Interviewer: The target is the pilus assembly protein PilZ from Marinobacter, possibly just one domain of it: MKLVHEQLGEFVFSTRDISDGGVFIVLGEQVFEPSIGDCVTVQVQGLPVPAPILDMVVVRRTIDGFGLQFADTAE

The starting binder is a nanobody, numbered sequentially along its chain: DVQLVESGGGLVQPGGSLRLSCAASESSSGTLTEAWYRQGPGEQRELVAVIILRRVTMYADSVKGRFTISRDNAKNMVYLLMSNLRPEDTAVYYCNRDGKPPWGQGTQVTVSS

Predicted structure:
């Protein structure tokens, strides 16, 4: 999954958990240190046509990754 | 390994409707996309509809407004509701996760007067 943060740049992350309202991203060896509440865009890769670019919000950070929610359901 | 089983195909008249089902052996908690593909006679397999991150749907232009993809997480099911069917929708329909193997046997949909 490709993630773009306006200030921090462009990244490709793996996902661990997917729910109706959001996803959990595995950080791995990458350096990515957003603040809670930061807006990002994501685009799922691997489809035979380009996937929609989706607006999400960083809502959680742990030692191994971070949680995103869809911008229209973020609290 | 996840096993995917398609069902619900059949013979239908033009303008008719069918609902396809995709039964999965495991939950999709780690799955980015859940999709329906189809392959007509002598054609390449093409994407018909996809659910992205369990929420965002996308459709091929040829089926937009006529087909609806949906899911039931509790039952590990994905559905394709096909309405206003046309002869050109005749194909074997396959469900898939993440655009990669395994592929099921598919379910035949035939639209003919």
């Amino acid at each position: 999954m490709k993630l773009v943060h306006e200030q921090l740049g462009e990244f490709v992350f793996s996902t661990r958990d997917i729910s109706d309202g959001g996803v959990f991203i595995v950080l791995g060896e990458q350096v990515f240190e957003p603040s809670i509440g930061d807006c990002v865009t994501v685009q799922v890769q691997g489809l035979p046509v380009p996937a929609p670019i989706l607006d999400m919000v960083v809502v959680r950070r742990t030692i191994d990754g971070f949680g995103l929610q869809f911008a229209d359901t973020a609290e | 390994d996840v096993q995917l089983v398609e069902s619900g195909g059949g013979l239908v008249q033009p303008g008719g409707s069918l609902r396809l089902s995709c039964a999965a052996s495991e939950s999709s908690s780690g799955t980015l996309t859940e999709a329906w593909y189809r392959q007509g006679p002598g054609e390449q397999r093409e994407l018909v509809a996809v659910i992205i991150l369990r929420r965002v749907t996308m459709y091929a232009d040829s089926v937009k407004g006529r087909f609806t993809i949906s899911r039931d997480n509790a039952k590990n099911m994905v559905y394709l509701l096909m309405s206003n069917l046309r002869p050109e929708d005749t194909a074997v329909y396959y469900c898939n996760r993440d655009g990669k193997p395994p592929w099921g046997q598919g379910t035949q949909v035939t639209v003919s007067s």

Where does it sit?

Designer: Its CDR1 and CDR2 loops cover a hydrophobic patch formed by the target's M1, I18, V23, V44, L54 and F70. The target's L47–P52 loop and acidic D20 and D72 lie nearby. All structures and binding effects here are computed, not measured. Each candidate is compared with the parent, the best design so far.

Interviewer: What does R55H+V56T do in CDR2?

Designer: R55 lies against target F70, forms a salt bridge with D72 and hydrogen-bonds to T73, while V56 touches target L54. The pair is predicted to be harmless, with no gain, so the parent stays. Histidine keeps F70 and hydrogen-bonds to D72, and threonine still meets L54, which may be compensation enough.

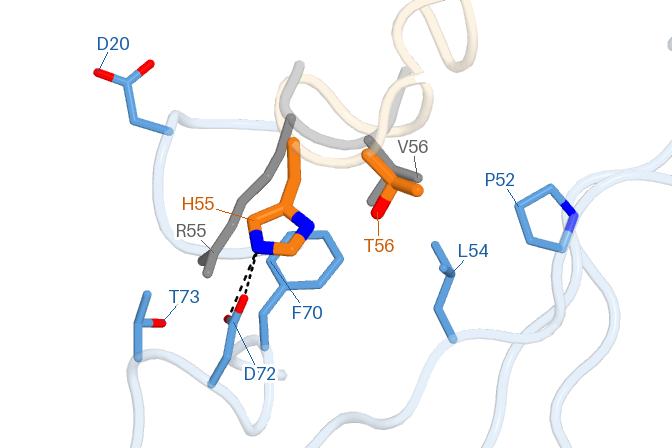
R55H+V56T near target L54, F70 and D72, with old side chains gray, new ones orange and target residues blue. In every panel, a dashed line is a polar contact in that particular model; the description keeps to bonds found in a majority of the models.

Interviewer: And L53A+V56L?

Designer: L53 nestles among target M1, V23, V44 and F70, and V56 meets target L54. This is predicted to be very harmful, with no reliable binding arrangement. Alanine may leave a hydrophobic hollow unfilled, though V56L could contribute.

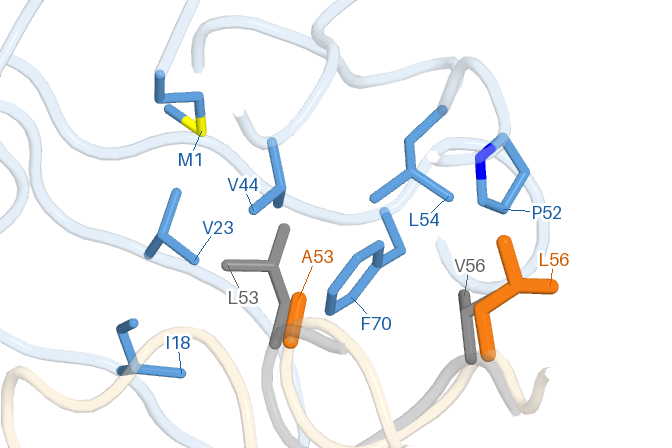
L53A+V56L with target V23, V44, L54 and F70.

Interviewer: What about T31I in CDR1?

Designer: T31 only grazes target I18. The change is predicted to be harmless but is not kept. Isoleucine is equally peripheral, and a new hydrogen bond from binder N73 to target D20 brings no evident benefit.

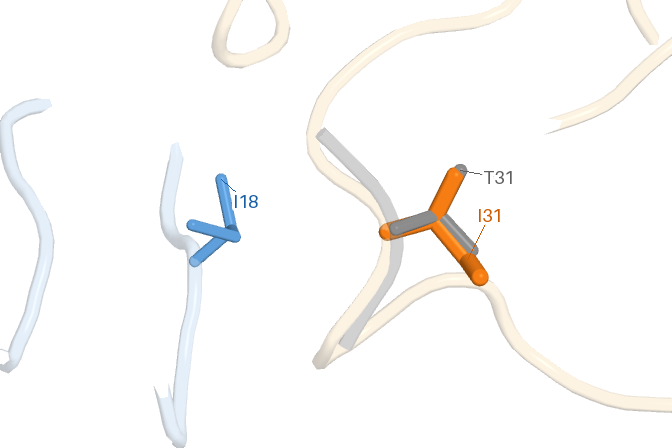
T31I beside target I18.

Interviewer: How does G30S+R54H fare?

Designer: G30 brushes target R16 and I18. R54 rests against target I18 and S19 and hydrogen-bonds to the I18 backbone. The pair is predicted to be helpful and becomes the parent. Serine also brushes target T15, histidine keeps only the I18 packing, and the binder's framework Y37 gains target P48. These contacts neither explain the gain clearly nor divide the credit.

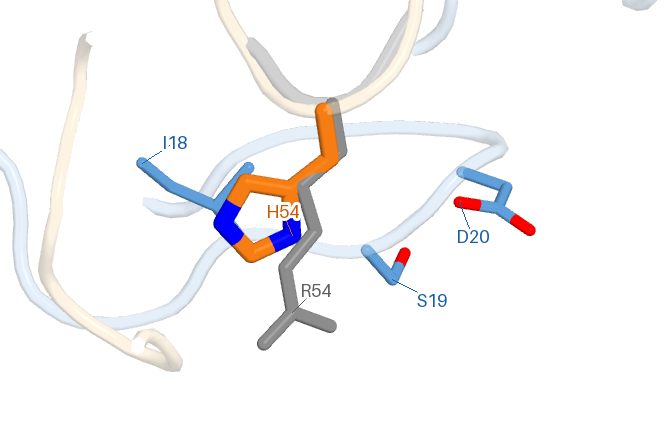
R54H near target I18, S19 and D20.

Interviewer: What happens with T31E+R55I?

Designer: T31 skims target I18, and R55 now hydrogen-bonds to the target's D20 backbone besides engaging F70 and D72. The prediction is very harmful. Glutamate remains peripheral and isoleucine keeps only F70, while binder L53 loses target M1 and binder M58 loses target V49. Losing arginine's polar links is a plausible cause, but T31E may share the blame.

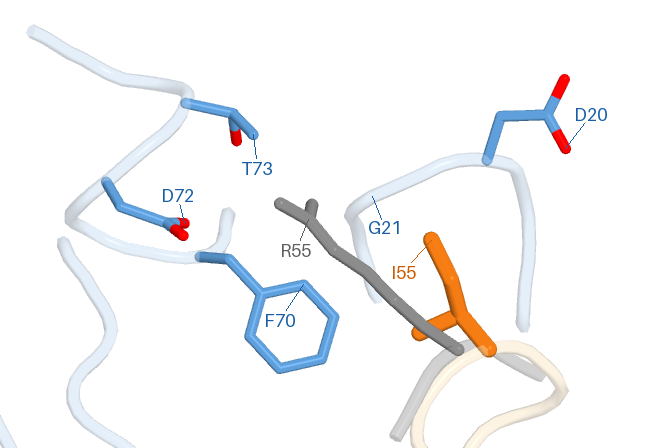
R55I near target D20, F70 and D72.

Interviewer: And S29D+I52E?

Designer: S29 shares a backbone-to-backbone hydrogen bond with target I18, and I52 sits against target V44, L47 and P52. Together the changes are predicted to be very harmful, leaving the docking uncertain. Burying glutamate among nonpolar residues is probably costly, and aspartate might also be repelled by target D17.

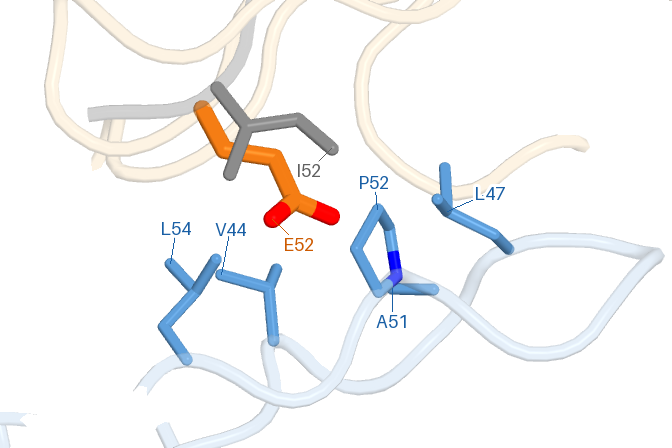
I52E near target V44, L47 and P52.

Interviewer: What does L32E do?

Designer: L32, in CDR1, contacts target T15, I18 and V44. This change is predicted to be helpful and joins the parent. Glutamate gives up I18, still touches T15 and V44, and adds a hydrogen bond to T15. It probably suits a border where its carbon stem can pack while its tip finds a polar partner.

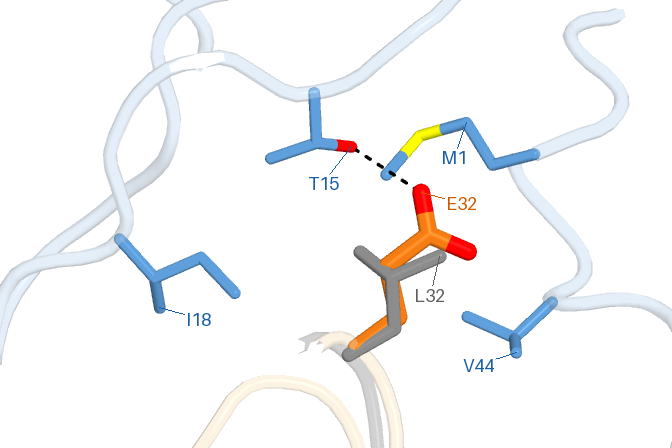
L32E with target M1, T15, I18 and V44.

Interviewer: What about V50P+L53V?

Designer: V50, in CDR2, touches target L47, and L53 occupies the hydrophobic patch. The candidate is predicted to be very harmful, and no dependable complex emerges. Valine may be too short for the patch, or proline may distort the binder's backbone.

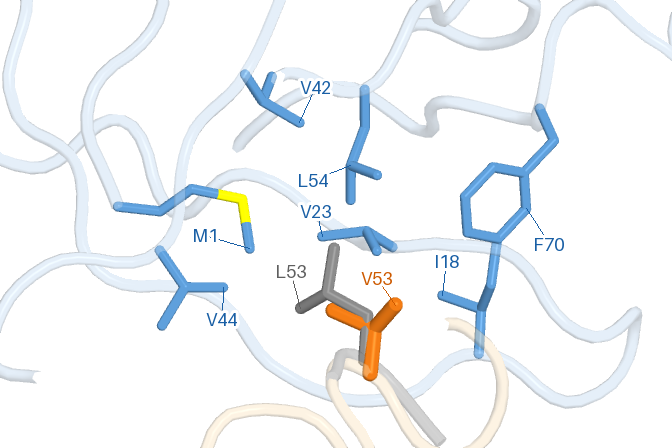
L53V with target M1, V23, V44 and F70.

Interviewer: How does S29R+R55L compare?

Designer: S29 bonds through its backbone to target I18, while R55 engages target D20, F70 and D72. This pair is predicted to be harmful. R29 keeps the backbone bond and adds a salt bridge to target D17, but L55 retains only F70, and binder E32 loses target V44. The new bridge apparently cannot offset the losses.

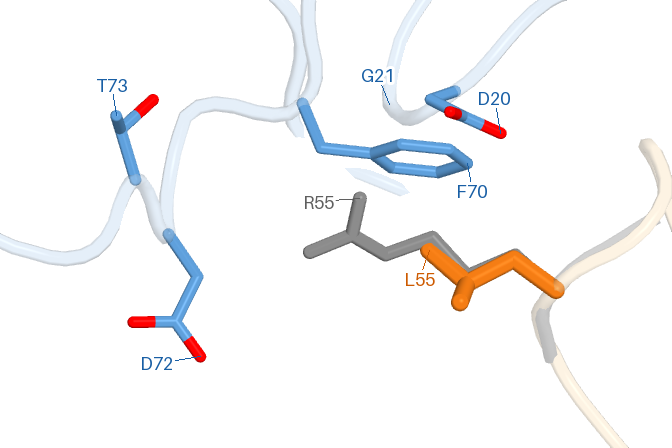
R55L near target D20, F70 and D72.

Interviewer: And S29I+L53F?

Designer: S29 has its backbone link to target I18, and L53 meets target M1, V23, V44 and F70. The result is predicted to be harmless, without displacing the parent. I29 keeps the link and touches target D17. F53 additionally reaches target I18, V42 and L54, and binder E32 gains target M1. The patch seems to have room for a ring, though more contacts bring no net advantage.

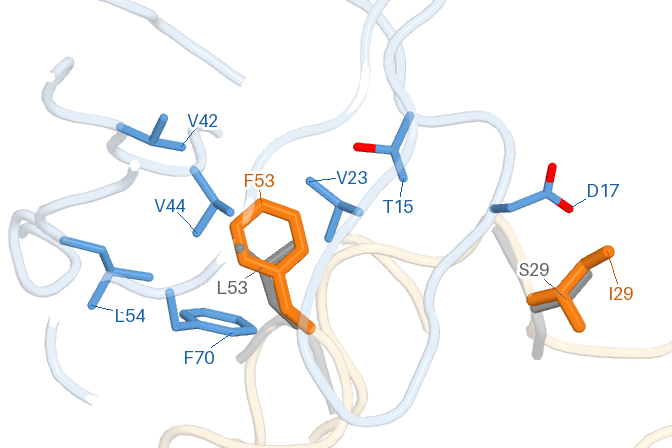
L53F+S29I with target D17, V23, V42, V44 and F70.

Interviewer: What comes of S29F+T33A?

Designer: S29 pairs with the target's I18 backbone, and T33, also in CDR1, touches target V44 and L47. The combination is predicted to be harmful. F29 makes no lasting contact, and A33 keeps only L47. Either loss could matter.

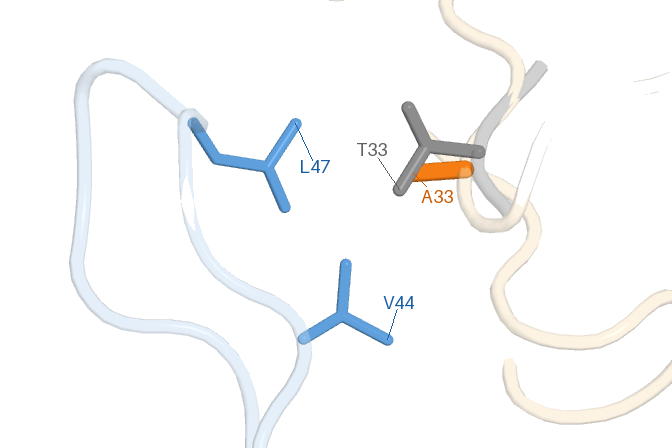
T33A beside target V44 and L47.

Interviewer: And S30T+R55N?

Designer: S30 now rests against target R16, and R55 engages target D20, F70 and D72. These changes are predicted to be harmful. Threonine keeps R16, and asparagine keeps the D20 backbone bond and F70 but loses D72. Binder L53 and H54 gain contacts with target I18, yet the missing salt bridge may outweigh them.

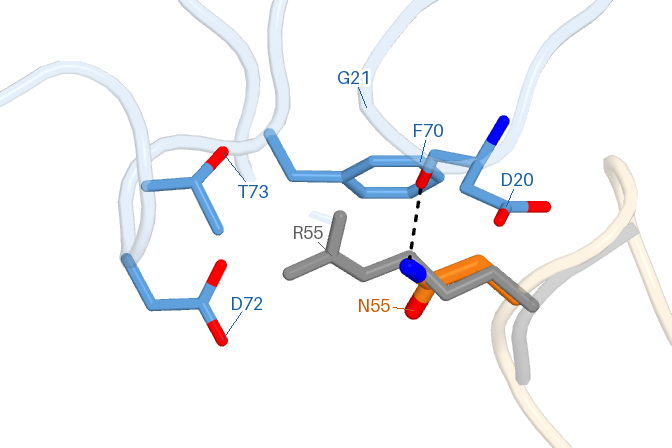
R55N near target D20, F70 and D72.

Interviewer: What does H54R do alone?

Designer: H54 leans on target I18. Restoring arginine is predicted to be harmful. It still touches I18, as binder L53 now does, and binder S29 gains a hydrogen bond to target D17. The contacts don't explain the decline, but it suggests histidine contributed to the gain from G30S+R54H.

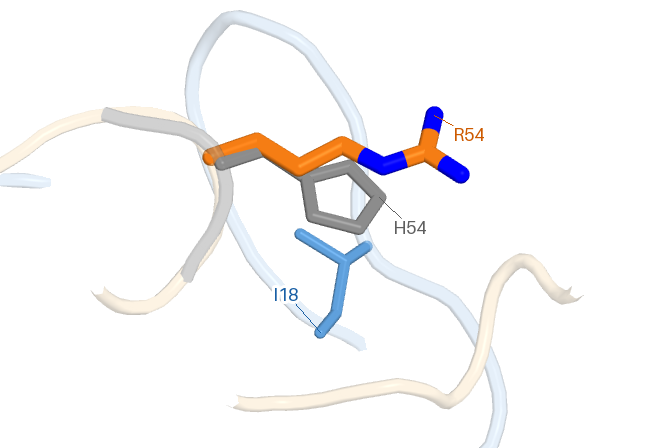
H54R beside target I18.

Interviewer: What about V50L?

Designer: V50 contacts target L47. The substitution is predicted to be harmful, although leucine keeps that contact. The contacts offer no explanation; valine may simply fit the binder's own structure better.

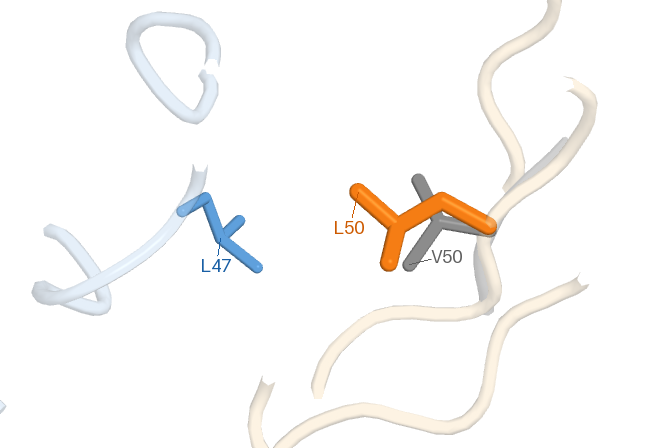
V50L beside target L47.

Interviewer: And S29F by itself?

Designer: S29 supplies the backbone bond to target I18. Even alone, the change is predicted to be harmful. F29 loses steady contact with the target, though binder V56 gains target F70. The ring may shift CDR1 out of backbone pairing, which could also account for the result of S29F+T33A.

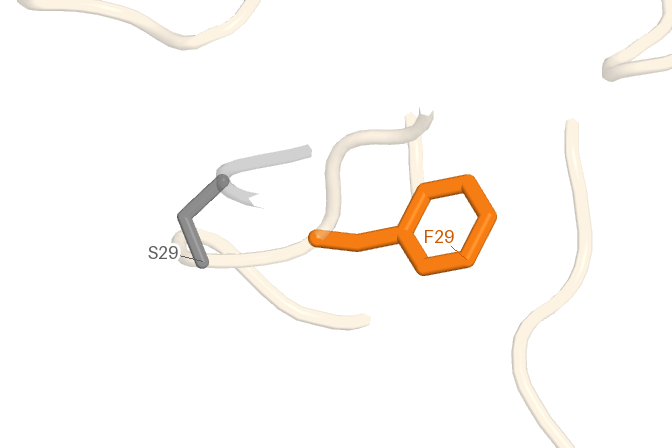
S29F, with the old binder laid onto the new pose and no target residue close enough to be drawn.

Interviewer: How does T33L+L53P fare?

Designer: T33 touches target V44 and L47, and L53 sits in the hydrophobic patch. The pair is predicted to be very harmful, with no trustworthy placement. Proline could bend CDR2 and underfill the patch, while the leucine at 33 might crowd its neighbors.

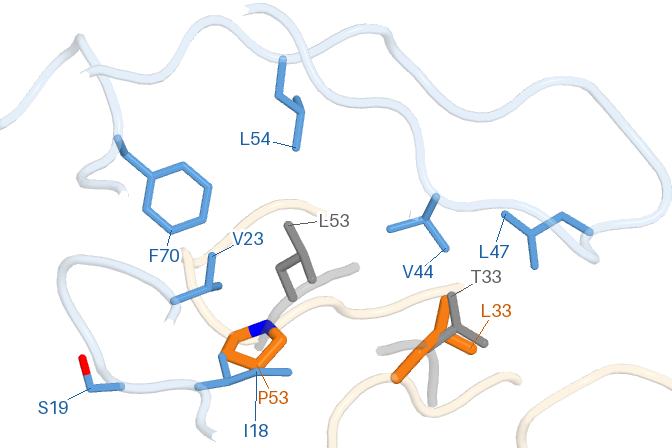
L53P+T33L laid onto the earlier design's pose, near target V23, V44, L47 and F70.

Interviewer: What happens with T33A+G99N?

Designer: T33 meets target V44 and L47, while G99, in CDR3, only skims target G46. This candidate is predicted to be helpful and becomes the parent. A33 keeps L47, and N99 touches it too while hydrogen-bonding to the G46 backbone. Binder E32 gains a hydrogen bond to the target's M1 backbone, binder I52 gains target A51, and binder V50 loses target L47. Asparagine's hold on the loop is a plausible reason, but neither change is tested alone.

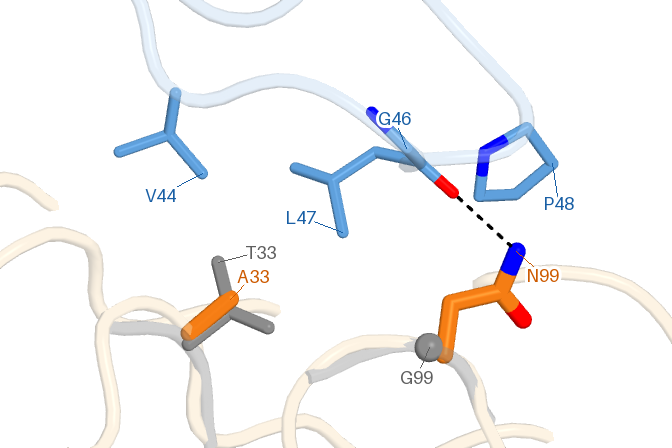
T33A+G99N with target V44, G46, L47 and P48.

Interviewer: And S29K+V56G?

Designer: S29 bonds to the target's I18 backbone, and V56 covers target L54. The changes are predicted to be very harmful. K29 preserves the bond, but G56 has no steady contact, and binder E32 loses its hydrogen bond to target M1. Binder V50, L53 and M58 gain contacts, apparently too little to compensate. Glycine may uncover L54 and loosen CDR2, though lysine's share is unknown.

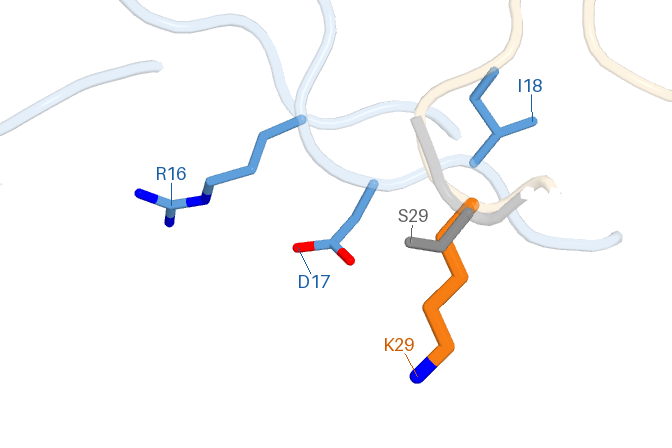
S29K near target R16, D17 and I18.

Interviewer: What does R55W+V56W do?

Designer: R55 engages target D20, F70 and D72, and V56 touches target L54. The pair is predicted to be harmful. W55 lies against target L54 and F70, and W56 against target P52 and L54, but the polar links vanish. Extra hydrophobic bulk seems a poor substitute for them.

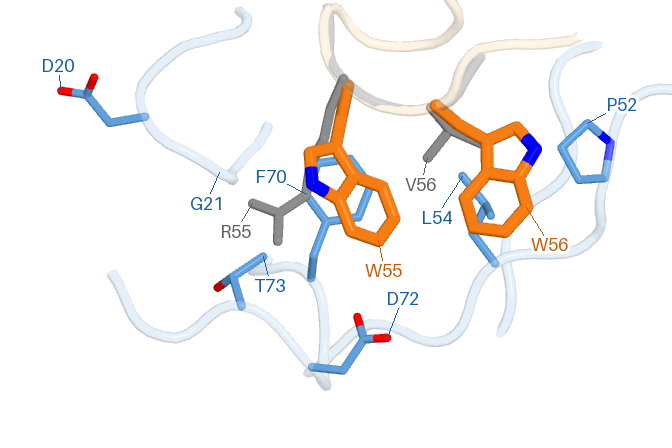
R55W+V56W with target D20, P52, L54, F70 and D72.

Interviewer: Which design is best overall?

Designer: The one carrying G30S+L32E+T33A+R54H+G99N, which has a confidently modelled interface and is predicted to be far better than the start: DVQLVESGGGLVQPGGSLRLSCAASESSSSTEAEAWYRQGPGEQRELVAVIILHRVTMYADSVKGRFTISRDNAKNMVYLLMSNLRPEDTAVYYCNRDNKPPWGQGTQVTVSS

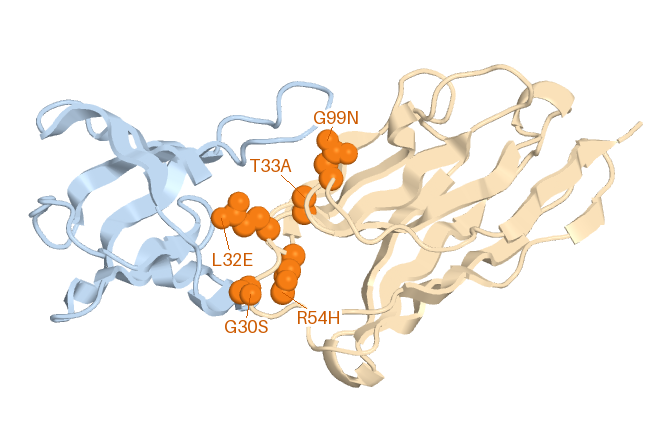
The final complex, with the target pale blue, the binder pale orange and side chains that differ from the start as orange spheres.

Interviewer: What does this target want from a binder?

Designer: The predictions favor a hydrophobic center with polar links around it. Leucine or phenylalanine at binder position 53 fills the patch around target V23, V44 and F70. Binder I52 and M58 lie along the target's proline-rich loop, and valine or threonine at 56 covers target L54.

At the edges, they favor binder E32 bonding to target T15 and M1, histidine over arginine at 54, and a residue at 55 that reaches target D72, such as arginine or perhaps histidine. Binder position 29 should keep its backbone pairing with target I18. Binder S30 comes with H54, and A33 and N99 are favored together beside target G46 and L47.

They disfavor phenylalanine at binder position 29 and leucine at 50. With less certainty, since the changes come in pairs, they also argue against shrinking 53, putting proline at 50 or 53, an acid at 52 or glycine at 56, and giving up the link from 55 to target D72.